# Shaping a minibinder against a clostridial ATPase

Our target is an ATPase from Clostridia, possibly just one domain of it.

Target sequence: MKALVIYDVTGRIWSIIYGEETLPQGLRCMWVDIPDGAQLNYIDVTDASNPQPVFAYLPESDIGRLQEQVVSLDSQLTEAQLALTEQYEANLALAEEVTNTQLALTEIYEGMEV

Starting minibinder: SRIQELYRLPIKLFQDLIAKSAALVARNKKGRDAGKHPDVAQALIDFIQSNMAIHQAEVDMYKALLRAAS

Every structure and every effect on binding we discuss is a computer prediction, not a measurement.

## 1. L24V, R32P, A41M

We begin with L24V, R32P and A41M, and predicted affinity decreases sharply. In the starting design, the binder's Leu24 rests against the target's Gln102, Leu103 and Thr106, while Arg32 and Ala41 meet the target's Tyr109, Arg32 through a backbone hydrogen bond. The candidate has no reliable bound pose. Proline may disturb the first helix, but we cannot separate the three swaps.

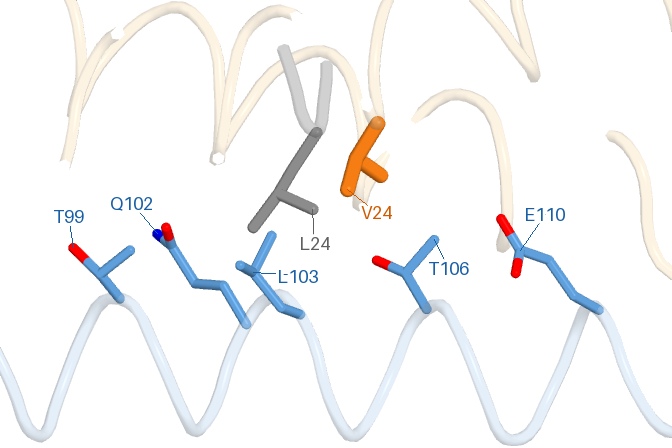
L24V near target residues Gln102, Leu103 and Thr106, with the old side chain gray, the new one orange and the target blue. These views use one predicted model apiece and draw its polar contacts as dashes; some don't hold up in repeat predictions, and the text doesn't count them.

## 2. F14M, K36R

The pair F14M and K36R is predicted to be tolerated, with no real gain, so we keep the starting design. At binder position 14, contact moves from the target's Asn91 to Ala95. In the binder's loop, Lys36 hydrogen-bonds to the backbone of target residues Tyr109, Glu110 and Met112. Arginine retains only a backbone bond to Tyr109 and touches Val114, so the full network seems dispensable here.

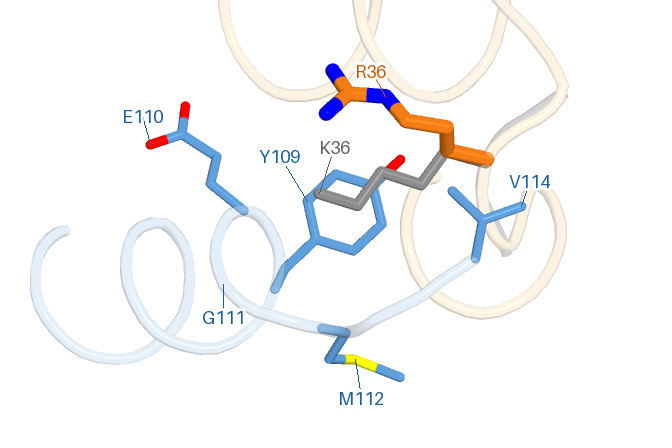
K36R beside the target's Tyr109, Glu110, Met112 and Val114.

## 3. R27Y, L44P

With R27Y and L44P, we get a much poorer predicted binder. The binder's Arg27 formed a salt bridge with the target's Glu110, and Leu44 lay against the target's Leu105 and Tyr109. Now no pose can be trusted. Tyrosine lacks the positive charge, and proline probably disrupts the second helix; either could matter.

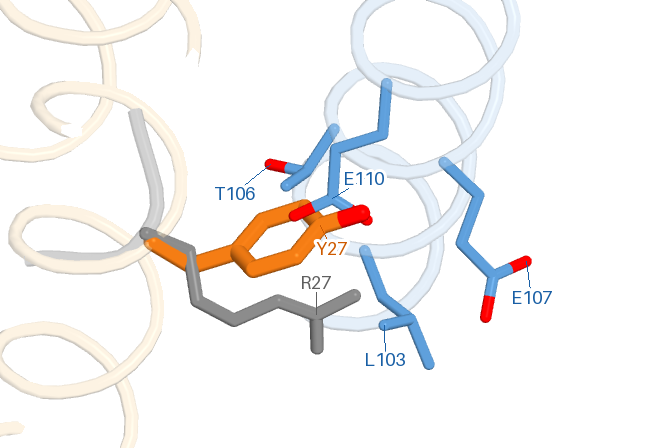
R27Y, laid onto the earlier design's pose, near the target's Thr106 and Glu110.

## 4. K36A, F47I, I48T

Next come K36A, F47I and I48T, which fall far behind in the prediction. Alanine cannot make the side-chain hydrogen bonds of the binder's Lys36, and the other swaps shrink two residues that flanked the target's Gln102. Both patches may suffer, but without a dependable pose we cannot say.

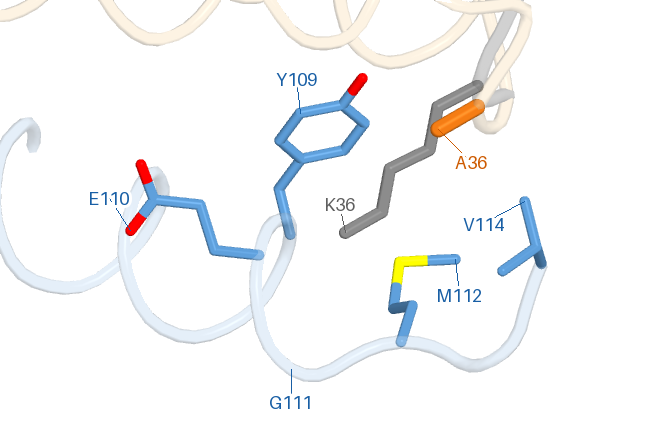
K36A near the target's Tyr109, Glu110 and Met112.

## 5. L17I, R27L, N28D

Combining L17I, R27L and N28D decreases predicted affinity. The binder's Leu17 reached the target's Ala95, Glu96 and Thr99; isoleucine reaches only Ala95. Leu27 gives up the salt bridge and just grazes the target's Glu110. Asp28 still hydrogen-bonds to the target's Thr106, but the binder's Val40 and Leu44 lose touch with Tyr109. Several small losses plausibly add up.

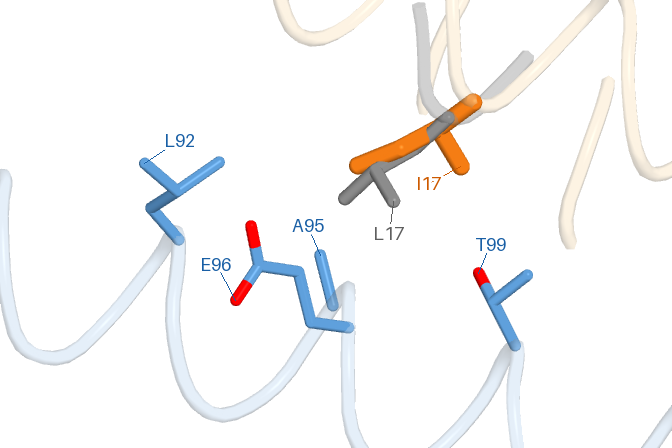
L17I among the target's Ala95, Glu96 and Thr99.

## 6. K29E, L44I, H55T

The set K29E, L44I and H55T comes out ahead in the prediction and becomes the best design so far. Ile44 touches the target's Leu105 and Tyr109, just as leucine did. Binder position 29 has no lasting contact either way, and Thr55 gives up histidine's contact with the target's Ala95.

Elsewhere, the binder's Arg2 and Ile3 now reach the target's Gln81, and Ile3 also Leu77, while the binder's Glu58 loses its hydrogen bond to Asn91. The longer interface may help, though no single swap can claim the credit.

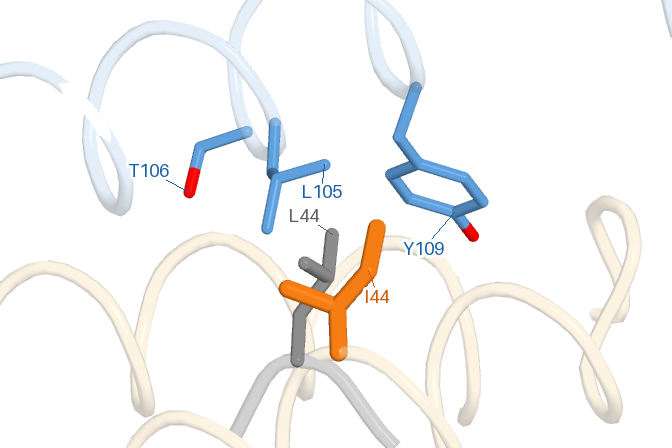
L44I beside the target's Leu105, Thr106 and Tyr109.

## 7. F14M, F47E, I48M

On that new base, F14M, F47E and I48M are predicted to be very damaging. The binder's Phe47 covered the target's Thr101 and Leu105; glutamate meets Val98 instead. Met48 spreads across the target's Val98, Thr99 and Gln102, and Met14 moves to Leu92. The pose shifts, and the binder's Arg2 and Ile3 lose contacts. Since F14M appeared in a tolerated pair, I suspect the other swaps, particularly a charge replacing a nonpolar ring.

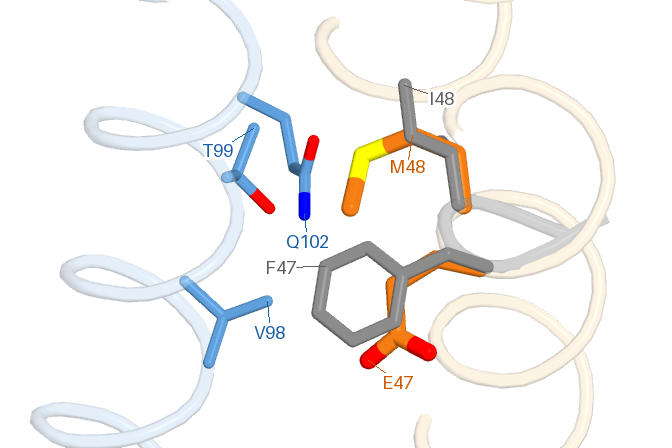
I48M and F47E near the target's Val98, Thr99 and Gln102, with the old binder laid onto the new pose.

## 8. K30R, E58K

After K30R and E58K, predicted affinity is essentially unchanged, and neither swap is kept. Neither binder position had a lasting target contact, and afterwards Lys58 merely brushes the target's Leu94. At this edge of the interface, even reversing a charge seems to matter little.

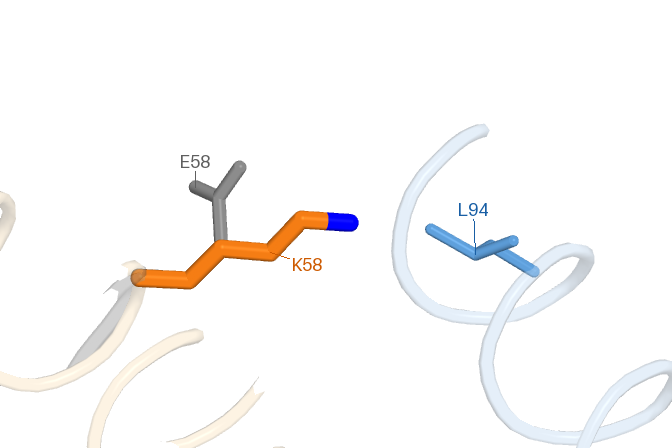
E58K near the target's Leu94.

## 9. L6H, R27K

The candidate with L6H and R27K is a poorer predicted binder. His6 keeps leucine's contacts with the target's Leu84 and Thr85 but loses Gln81, as do the binder's Arg2 and Ile3. Lys27 preserves the salt bridge to the target's Glu110 but leaves Thr106. The more polar histidine may loosen the start of the first helix, although lysine could share the blame.

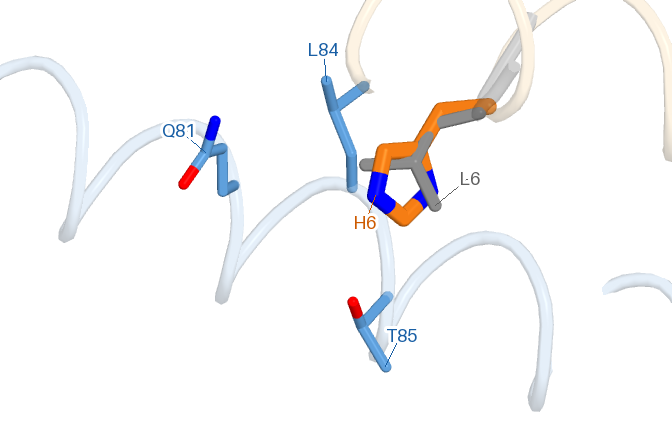
L6H beside the target's Gln81, Leu84 and Thr85.

## 10. Y7W, S21F, K36M

Now take Y7W, S21F and K36M: predicted affinity decreases steeply, and no convincing pose emerges. The binder's Tyr7 leaned on the target's Leu84, Ser21 hydrogen-bonded to Gln102, and Lys36 bonded to the target's backbone. Phenylalanine and methionine cannot supply those side-chain bonds, and the two larger rings may crowd the interface.

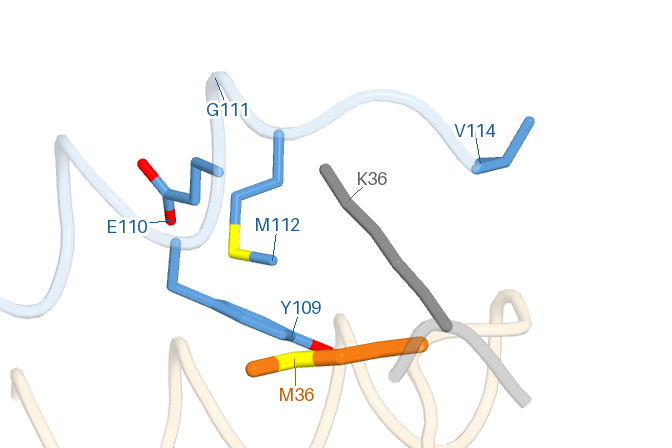
K36M, laid onto the earlier design's pose, near the target's Tyr109, Glu110 and Met112.

## 11. L17G, I44L

Together, L17G and I44L come out far behind in the prediction. The binder's Leu17 sat against the target's Ala95 and Val98, and glycine holds neither. Leu44 keeps the contacts with the target's Leu105 and Tyr109, and it was present in the starting design. That points toward glycine, which removes a nonpolar side chain and tends to destabilize helices.

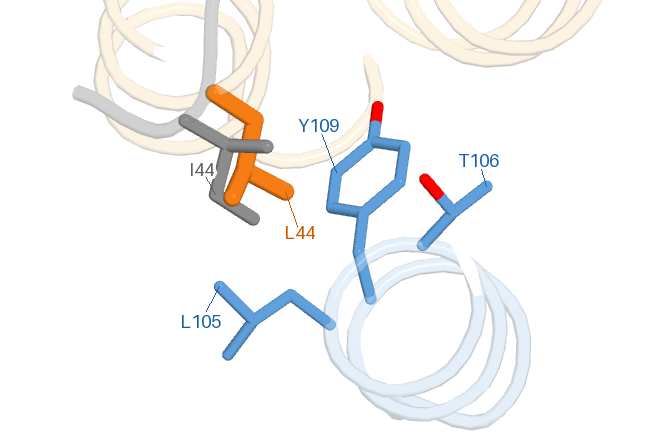
I44L next to the target's Leu105, Thr106 and Tyr109.

## 12. F14Y, V40R, I48V

A much poorer predicted binder results from F14Y, V40R and I48V. The binder's Val40 touched the target's Tyr109 and Met112; arginine keeps only Tyr109. Tyr14 leaves the target's Asn91 for Tyr88 and Leu92, while Val48 stays with Gln102. The pose shifts, and the binder's Arg2 and Ile3 again lose contacts. Perhaps a long, charged side chain fits badly in valine's nonpolar spot.

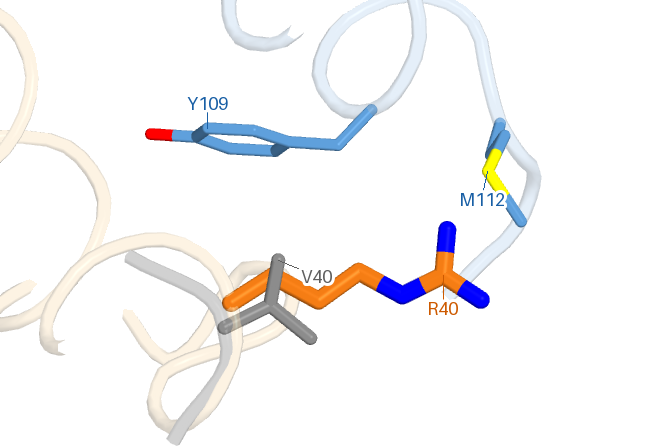
V40R near the target's Tyr109 and Met112, with the old binder laid onto the new pose.

## 13. P10N, I54E

Introducing P10N and I54E is predicted to be advantageous, and we carry both into the best design so far. The binder's Pro10 lay against the target's Tyr88, whereas asparagine hydrogen-bonds to Asn91. Removing a proline may also steady the first helix. Position 54 has no lasting target contact before or after, though glutamate could suit an exposed site. The new bond is an appealing explanation, but the swaps are only tested together.

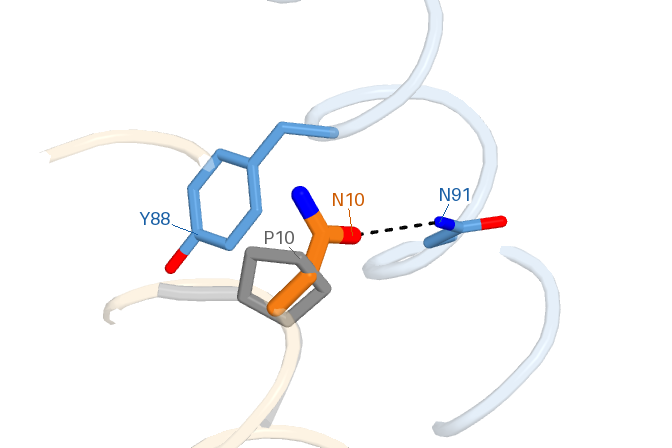
P10N beside the target's Tyr88 and Asn91.

## 14. L13F, L24I, N28D

From there, L13F, L24I and N28D decrease predicted affinity greatly. The binder's Leu13 nestled among the target's Tyr88, Asn91, Leu92 and Ala95; phenylalanine keeps only Leu92 and adds Glu96. The binder's Arg2 and Ile3 lose contacts too. Ile24 and Asp28 retain their predecessors' partners, including the hydrogen bond to the target's Thr106, so the ring at 13 is the leading suspect.

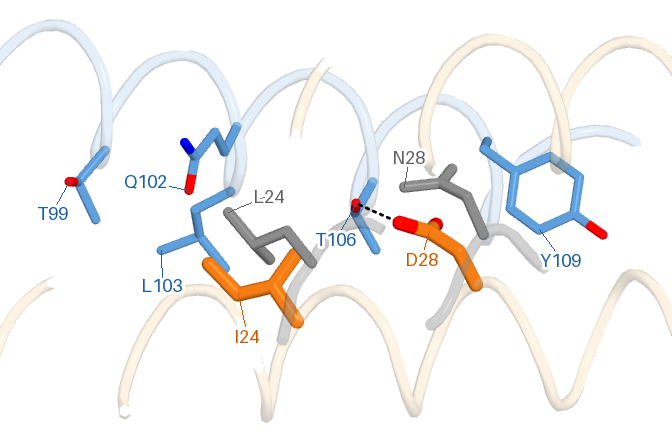
L24I and N28D near the target's Gln102, Leu103 and Thr106.

## 15. L9M, F14L, N28R

The prediction puts L9M, F14L and N28R well behind the best design so far. Met9 stays on the target's Tyr88, but Leu14 scarcely reaches Asn91. Arg28 keeps the bond to the target's Thr106, touches Tyr109 and gains a salt bridge with Glu110. Meanwhile, the binder's Leu6, Leu13 and Leu17 each lose a contact. The extra salt bridge apparently cannot offset looser packing along the helix.

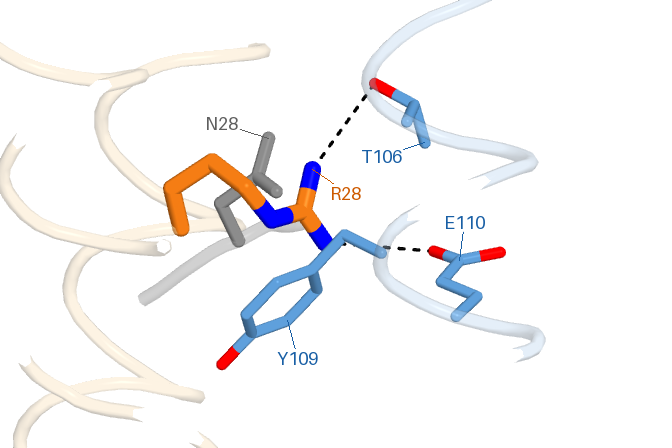
N28R among the target's Thr106, Tyr109 and Glu110.

## 16. Y7V, K36M

Pairing Y7V with K36M is predicted to be severely damaging, leaving no credible pose. Valine shortens the binder side chain that met the target's Leu84, and methionine lacks the amino group that bonded to the target's backbone. Every nonpolar replacement of Lys36 has now accompanied this result, though always alongside other swaps.

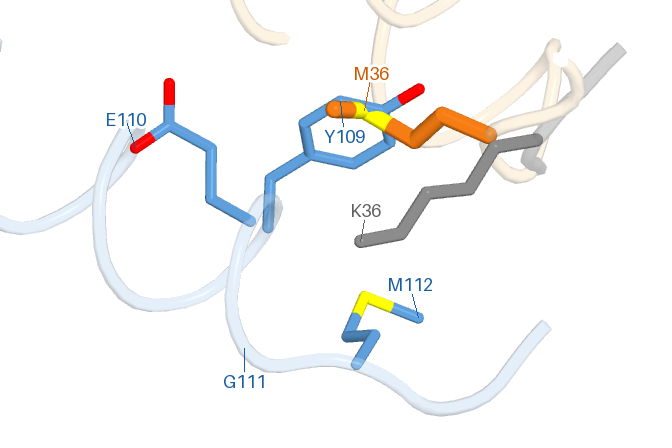
K36M near the target's Tyr109, Glu110 and Met112, with the variant laid onto the earlier design's pose.

## 17. L13F, R27K

With L13F and R27K, predicted affinity decreases markedly. Phe13 retains only the target's Leu92, and the binder's Arg2 and Ile3 lose contacts once more. Lys27 touches the target's Thr106 but this time forms no salt bridge. The echo of candidate 14 suggests that phenylalanine fits poorly where leucine sat, although the lost bridge may contribute.

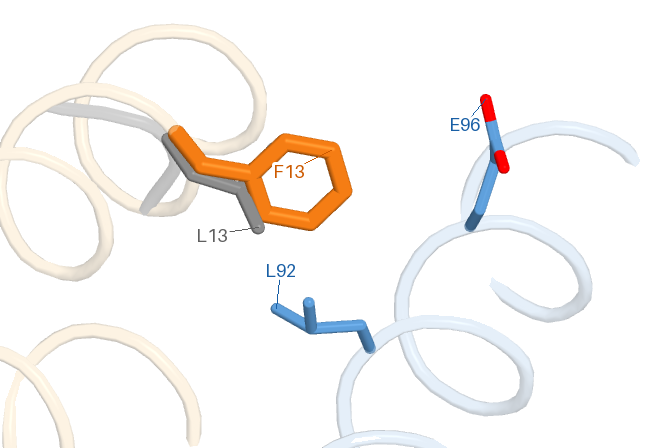
L13F near the target's Leu92 and Glu96, with the old binder laid onto the new pose.

## 18. N51Q, A57K

The swaps N51Q and A57K leave the prediction about level and are not adopted. Gln51 hydrogen-bonds to the target's Gln102, as asparagine did, and binder position 57 makes no lasting contact. Either amide seems able to serve, even though the binder's Phe47 slips away from the target's Thr101.

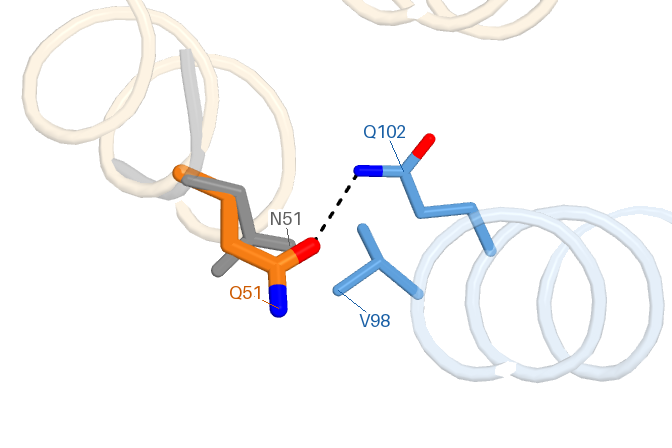
N51Q beside the target's Val98 and Gln102.

## What this target wants

Our best design overall is candidate 13, carrying P10N, K29E, L44I, I54E and H55T. It is a far better predicted binder than the starting design, with a confidently modelled interface.

Final sequence: SRIQELYRLNIKLFQDLIAKSAALVARNEKGRDAGKHPDVAQAIIDFIQSNMAETQAEVDMYKALLRAAS

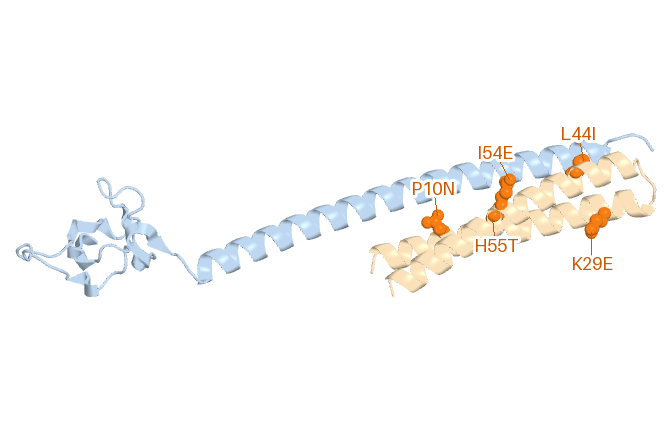
The final complex, with the target pale blue, the binder pale orange and side chains that differ from the start as orange spheres.

Remember that swaps came in groups, so these preferences are inferences. The predictions favor a long nonpolar stripe against the target's helix: binder Ile3, Leu6 and Tyr7 around Leu84, Leu9 and Leu13 at Tyr88, Leu17 at Ala95 and Val98, and Leu24 at Leu103. On the binder's second helix, they favor nonpolar Val40, Ile44 and Phe47, covering the target's Leu105 and Tyr109.

They also favor well-placed polar partners: Asn10 for the target's Asn91, Ser21 and an amide at 51 for Gln102, Asn28 for Thr106, and Arg27 for Glu110. Binder position 36 appears to want lysine or arginine, near the backbone where the target's helix ends.

The predictions argue against new proline or glycine in the binder's helices, phenylalanine at 13, charges at 40 or 47, and nonpolar residues at 36. Above all, they favor keeping contact along the whole first helix, from Arg2 to the loop.